# Minibinder variants against Sulfobacillus carbon monoxide dehydrogenase

Target sequence: MQLSGSKIIPASPDKAYALLTNPEILMRTMPGLKRLTPSESGGYAAEMEMGVAAIKGKYQGHMQIHDEVVPESYRLVLDGQGPGGFVSVNMTVAFEPHENGTLVRYEGEANVGGTIASMGQRMIHGVANYLVNQFFTAIAKEAERDMVS

Starting binder, 77 residues: ETYREKQERLIRLHRTDPEEWKKVFAREMRAFMEEIENADGDDEDDEDKVEFLFFMFLMFTEYGAEEVHEYQAELNQ

The site on this carbon monoxide dehydrogenase has a helical face, including target I116, M119, M123, V127 and Y130, beside strands and loops carrying target P31, M50, I55 and P83. The binder meets it with helix 2, helix 3 and the loop between them. All structures and binding outcomes here are computed predictions, not measurements.

Each design is compared with the parent sequence, the best binder so far. Mutations are always in the binder, and target residues are labelled as such.

## Helix 2, the loop and helix 3

Design 1 is M29E+D42N. M29 in helix 2 rests on target M119, while loop residue D42 grazes target T137 and K141. In this variant, the predicted bond with the target is weaker than in the parent sequence. No reliable pose emerges, so new contacts cannot be read. A charge beside a nonpolar methionine may be costly, but neither mutation is tested alone.

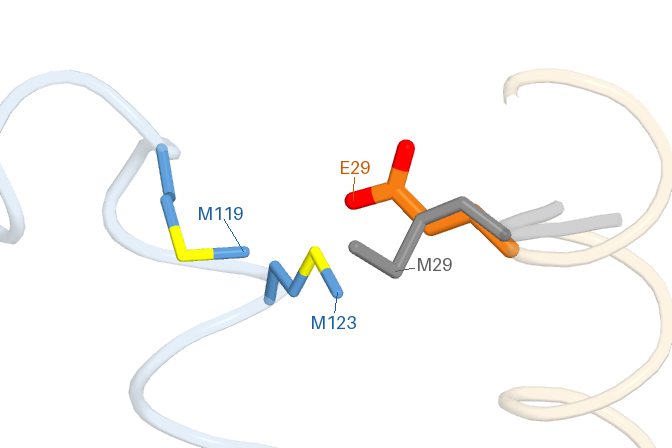
M29E near target M119 and M123, with the old side chain gray, the new one orange and target residues blue. Here and below, any dashes link polar atoms that lie close in one sampled model; the description keeps to bonds found in a majority of the models.

Design 2 is D42T+K49L+L75F. D42 is at the rim, K49 lies against target Y130, and L75 has no steady contact. The variant is predicted to perform on par with the parent sequence, which stays. L49 still meets target Y130, suggesting that this contact needs a carbon chain more than a charge.

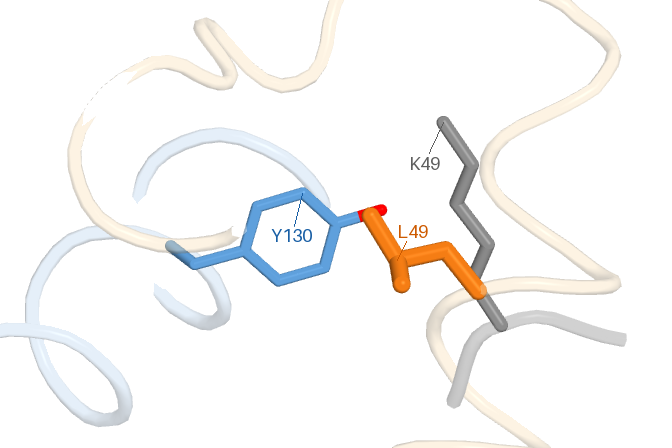
K49L beside target Y130.

Design 3, K49M+T61V, changes the same lysine and a threonine that sits against target G84, T115 and I116. When the pair is modelled, the stability of the complex is essentially unaffected. M49 keeps target Y130, and V61 shifts to target P83 and G84. Valine resembles threonine in shape, so the hydroxyl appears dispensable.

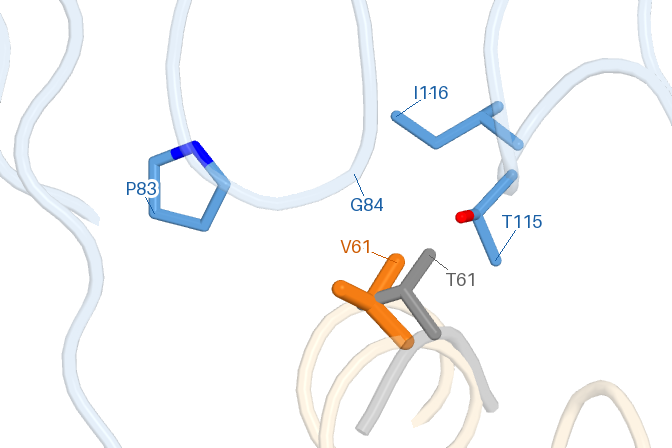
T61V with target P83, G84, T115 and I116.

Design 4 is Q7M+L58P. Q7 in helix 1 brushes target V52, and L58 in helix 3 covers target I55, K56 and G57. It would seem that the pair leaves predicted affinity lower. M7 makes no lasting contact, and P58 keeps only target I55. Proline offers less surface and lacks the backbone NH that a helix uses, making it the likelier cause.

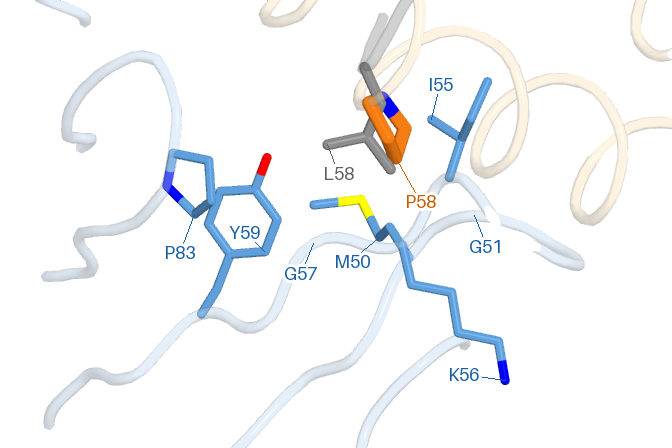
L58P with target M50, I55, K56, G57 and Y59.

## Along the target's helical face

Design 5, D45V, replaces a loop aspartate that has no steady partner. The D45V form is predicted to grip the target more tightly, and it becomes the parent sequence. V45 settles on target T137 and A138, and D46 gains a backbone hydrogen bond to target Q134. Hydrogen bonds from G41 to target T137 and from D46 to target Y130 disappear, so the loop seems to reseat around a nonpolar anchor.

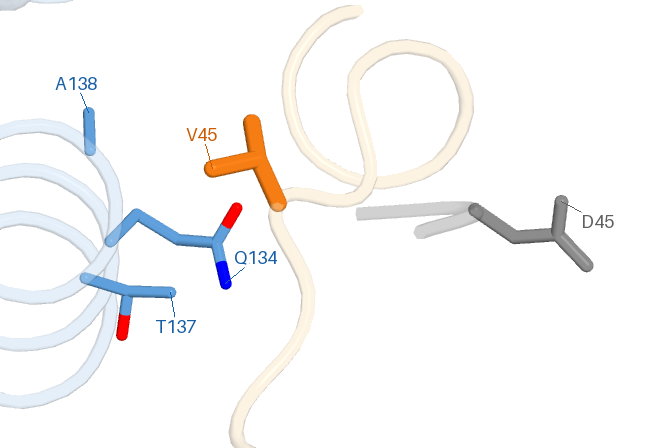
D45V near target Q134, T137 and A138, with the old binder laid onto the new pose.

Design 6, R30V, changes a helix 2 arginine with no regular target contact. In this variant, the computed bond is about as strong as in the parent sequence, which is kept. V30 finds no steady partner either, and a new contact between E37 and target R122 brings no evident gain.

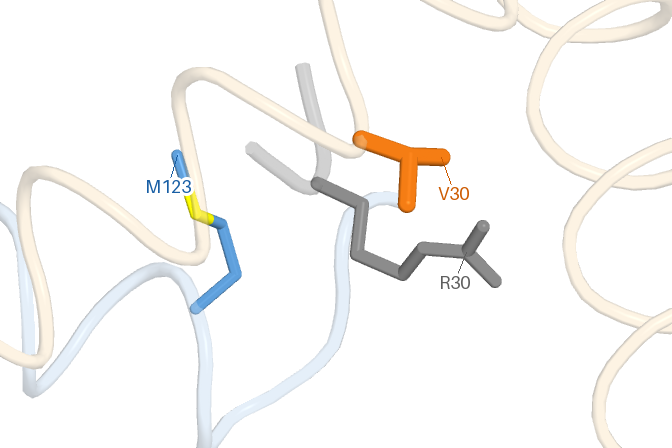
R30V near target M123.

Design 7, L53F, enlarges a leucine seated on target V127 and L131. The variant is predicted to perform worse than the parent sequence. F53 reaches the same residues, but M33 loses target V127 and F54 loses target P31 as other contacts form. The ring may push its neighbours out of place.

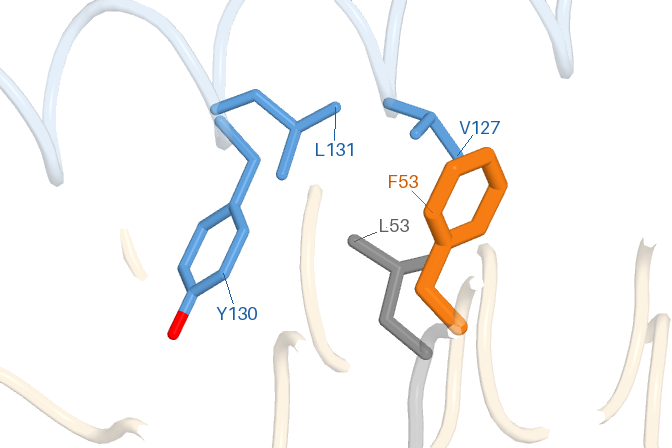
L53F against target V127, Y130 and L131.

Design 8 is F57L+Q72M. In the parent sequence, F57 touches target I116 and Q72 has no settled contact. When the pair is modelled, the complex is stabilized, and both mutations carry forward. L57 reaches target I116, M119 and V127, M72 meets target M123, and M33 gains target M119. A smaller residue at 57 may let the helices nest better while methionine extends the nonpolar surface, though their shares are not separated.

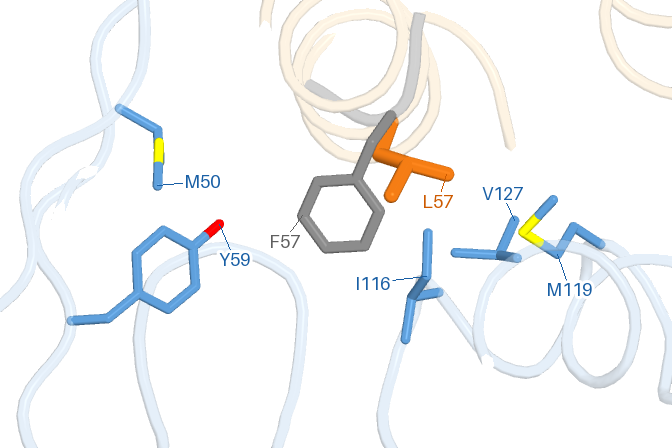
F57L among target M50, Y59, I116, M119 and V127.

## Helix 3 across the target's strands, loops and helices

Design 9 is F54W+L57Y+L75F. F54 lies on target P31, M50 and L131, L57 on target I116, M119 and V127, and L75 is free. It would seem that the combination leaves predicted affinity far lower. W54 and Y57 both meet target Y59, giving up target P31, L131, M119 and V127 between them. New hydrogen bonds, from Y57 to the backbone of target P83 and from the F75 backbone to target R122, do not compensate. The larger central rings probably fit poorly.

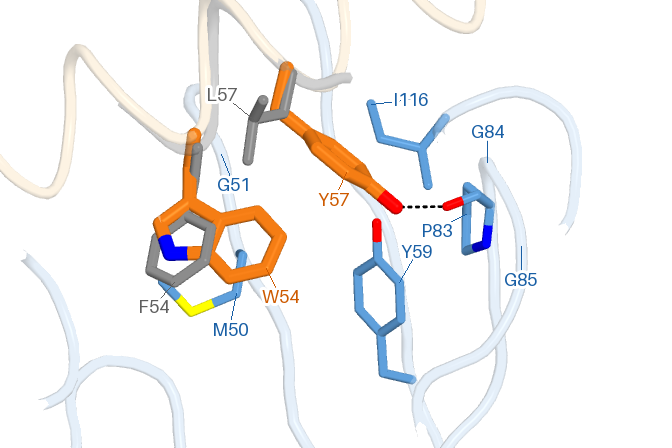
L57Y+F54W with target M50, Y59, P83 and I116.

Design 10, F54H+L58F, changes the same phenylalanine and a leucine touching target M50, I55, K56 and Y59. This form is expected to grip the target less tightly. H54 loses target L131, F58 lies on target I55, K56 and G57, and M59 leaves target I55. Either a polar ring in a greasy patch or extra bulk at 58 could be responsible.

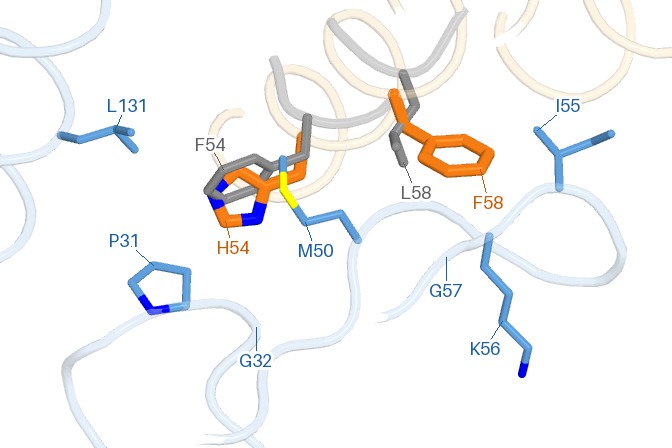
L58F+F54H with target P31, M50, I55, K56, G57 and L131.

Design 11, F55T+Y63R, replaces two aromatic residues that lean on target I55. In this variant, the modelled bond is about as strong as in the parent sequence. T55 only skims target G51, V52 and I55, and R63 has no stable contact. These rings appear to be peripheral.

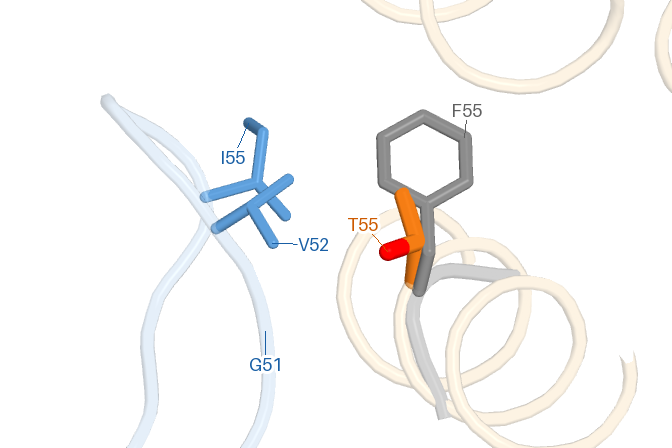
F55T near target G51, V52 and I55.

Design 12 is V50I+E51R+F60Y. V50 contacts target P31 and Q134, E51 grazes target V52, and F60 covers target I116, S118 and M119. The variant's computed performance is on par with the parent sequence. I50 adds target L131, R51 reaches target M50, and Y60 hydrogen-bonds to target S118 but loses target I116. Gains and losses may cancel.

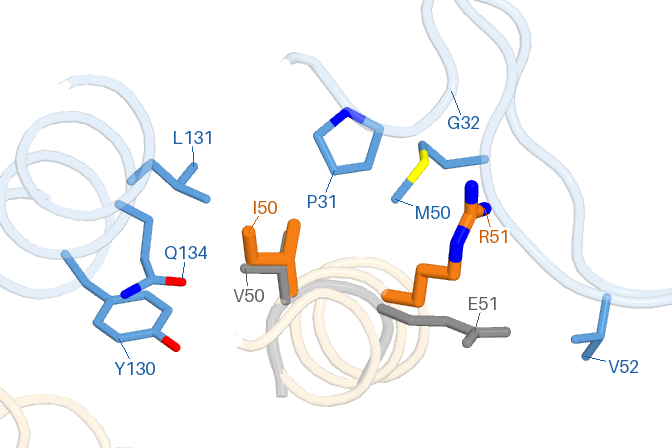
V50I+E51R with target P31, M50, V52, L131 and Q134.

Design 13 applies L53F to the parent sequence that now carries L57 and M72, where L53 still sits on target V127 and L131. When it is modelled, the complex is destabilized. F53 keeps only target V127, which M33 and L57 both lose. The same result in two backgrounds suggests that the space suits leucine better than a ring.

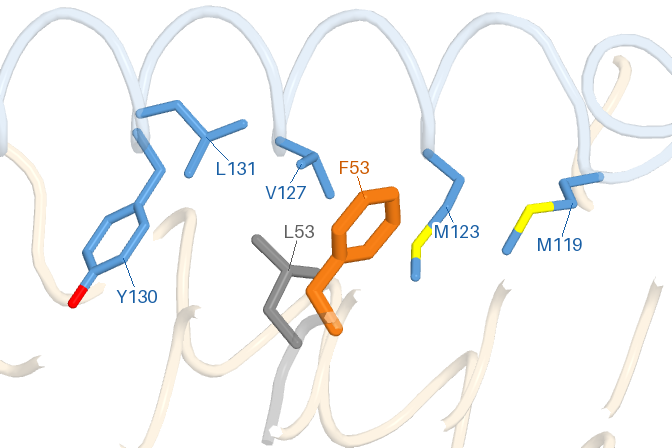
L53F with target M119, M123, V127, Y130 and L131.

Design 14 is D46N+V50A+F60W. The D46 backbone hydrogen-bonds to target Q134, V50 touches target P31 and Q134, and F60 spans target I116, S118 and M119. It would seem that these mutations leave expected affinity lower. N46 keeps the backbone bond, and W60 keeps its partners while hydrogen-bonding to target S118. However, A50 loses target Q134 and Y63 loses target I55. A gap at 50 or crowding at 60 is plausible.

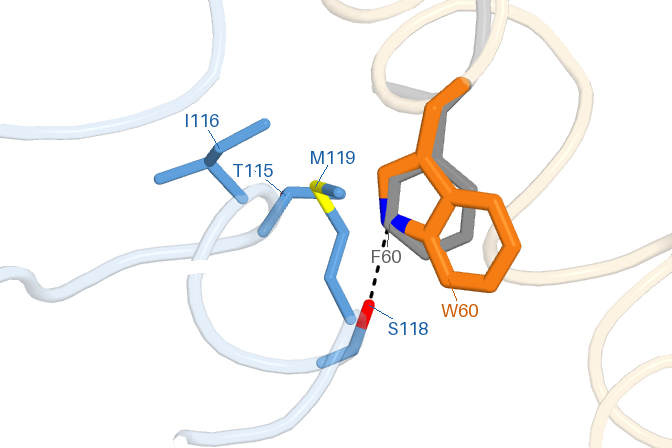
F60W against target T115, I116, S118 and M119.

## Around target M119 and out to the rim

Design 15, M29F+R30V+H69L, changes three residues that lack steady target contacts in the parent sequence. This form is predicted to grip the target more tightly, and all three mutations carry forward. F29 meets target M119, V30 target M123, and L69 target S118. Broader nonpolar coverage is the likely reason. R30V alone made little difference earlier, which hints at the other two mutations or a joint effect.

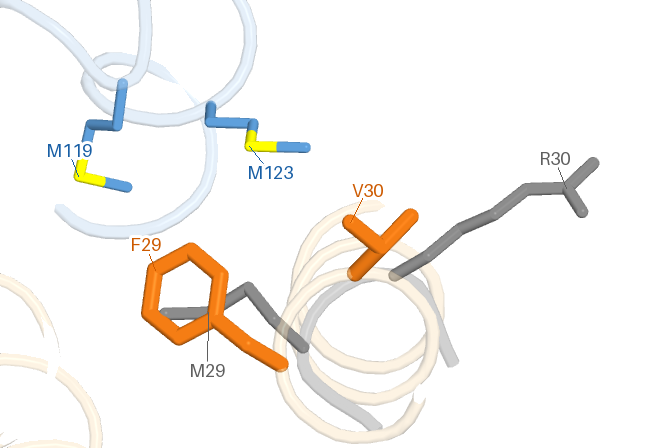
M29F+R30V beside target M119 and M123.

Design 16 is T61A+E62L+M72E. T61 sits against target G84, T115 and I116, E62 brushes target P83, and M72 rests on target M123. In this variant, the predicted bond is about as strong as in the parent sequence. All three new side chains make only glancing contact. Tolerance of E72 hints that L57 mattered more in design 8.

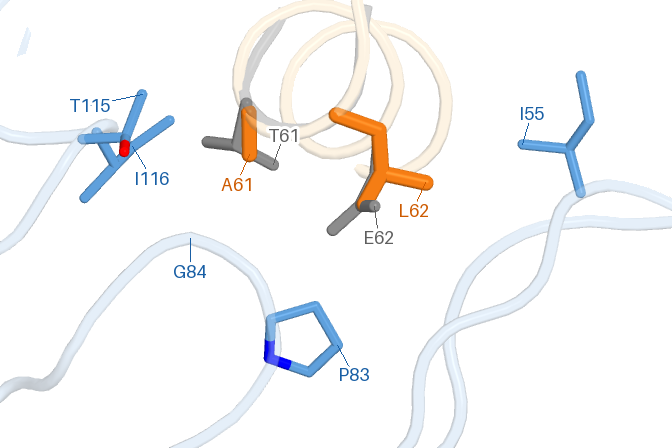
T61A+E62L with target I55, P83, G84, T115 and I116.

Design 17 is E37K+L57Y+E62D. E37 forms a salt bridge with target R122, L57 touches target I116 and M119, and E62 skims target P83. The variant is predicted to perform far worse than the parent sequence. K37 puts a positive charge near target R122, and D62 has no steady contact. Y57 again meets target Y59 and hydrogen-bonds to the backbone of target P83, losing target M119. Both large losses share this tyrosine, though charge repulsion may contribute here.

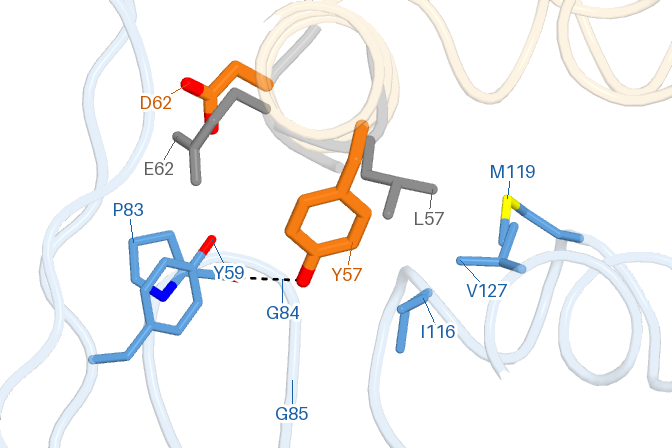
L57Y+E62D with target Y59, P83, I116, M119 and V127.

Design 18 is I11V+E51V+L69Q. I11 lightly touches target V52 and I55, E51 grazes target V52, and L69 lies on target S118. When the set is modelled, the stability of the complex is essentially unaffected. The new residues make only faint contacts, Q69 with target S118, so leucine at 69 seems inessential.

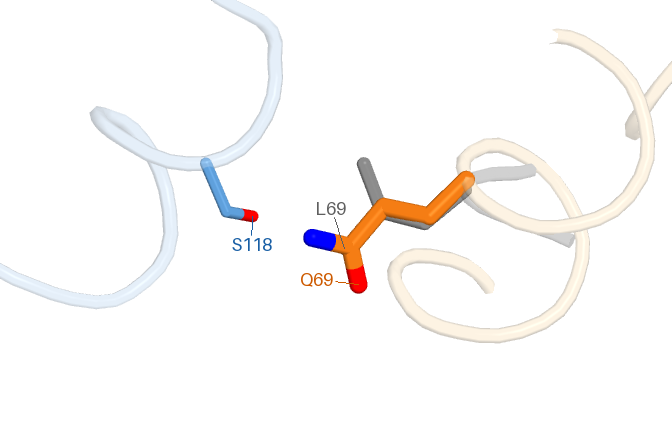
L69Q beside target S118.

Design 19, D43N, removes the charge from a loop residue that just reaches target T137. It would seem that D43N leaves predicted affinity about where it was. N43 hydrogen-bonds to target K7, but such a bond at the rim may do little more than replace one with water.

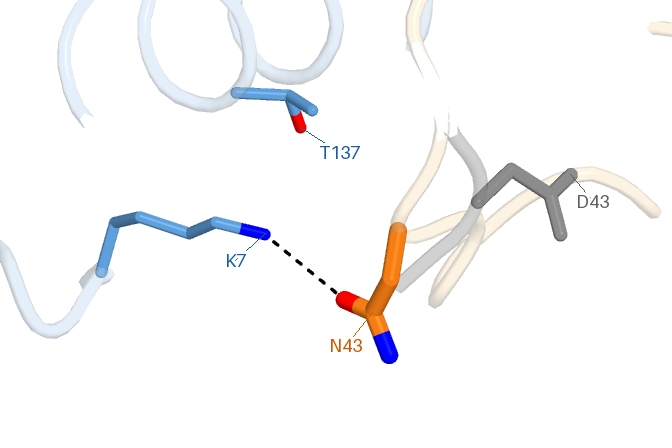
D43N with target K7 and T137.

## The whole interface

The best binder overall is design 15, which carries M29F+R30V+D45V+F57L+H69L+Q72M. It is predicted to bind far better than the starting sequence, and its interface is modelled with confidence.

Final sequence: ETYREKQERLIRLHRTDPEEWKKVFAREFVAFMEEIENADGDDEVDEDKVEFLFFMLLMFTEYGAEEVLEYMAELNQ

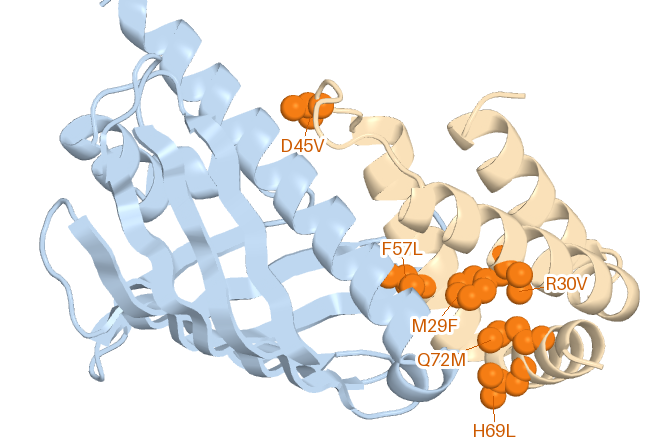
The final complex, with the target pale blue, the binder pale orange and side chains that differ from the start as orange spheres.

The predictions favor a closely fitted nonpolar core on helix 3: L53 on target V127, Y130 and L131, F54 on target M50 and L131, L57 on target I116 and M119, and L58 along target I55 to G57. Around it, they favor nonpolar cover of target M119 and M123, supplied by F29, V30, M33 and F60, and a loop valine at 45 against target T137 and A138. An acidic residue at 37 complements target R122. Binder positions 43, 49, 55, 61, 63, 69 and 72 tolerate the substitutions tried.

The predictions disfavor phenylalanine at binder position 53 and, most strongly, combinations with tyrosine at 57. Also suspect, though seen only in combination, are glutamate at 29, lysine at 37, alanine at 50, histidine or tryptophan at 54, proline or phenylalanine at 58, and tryptophan at 60. Overall, they favor nonpolar side chains sized to the space over extra bulk or added hydrogen bonds.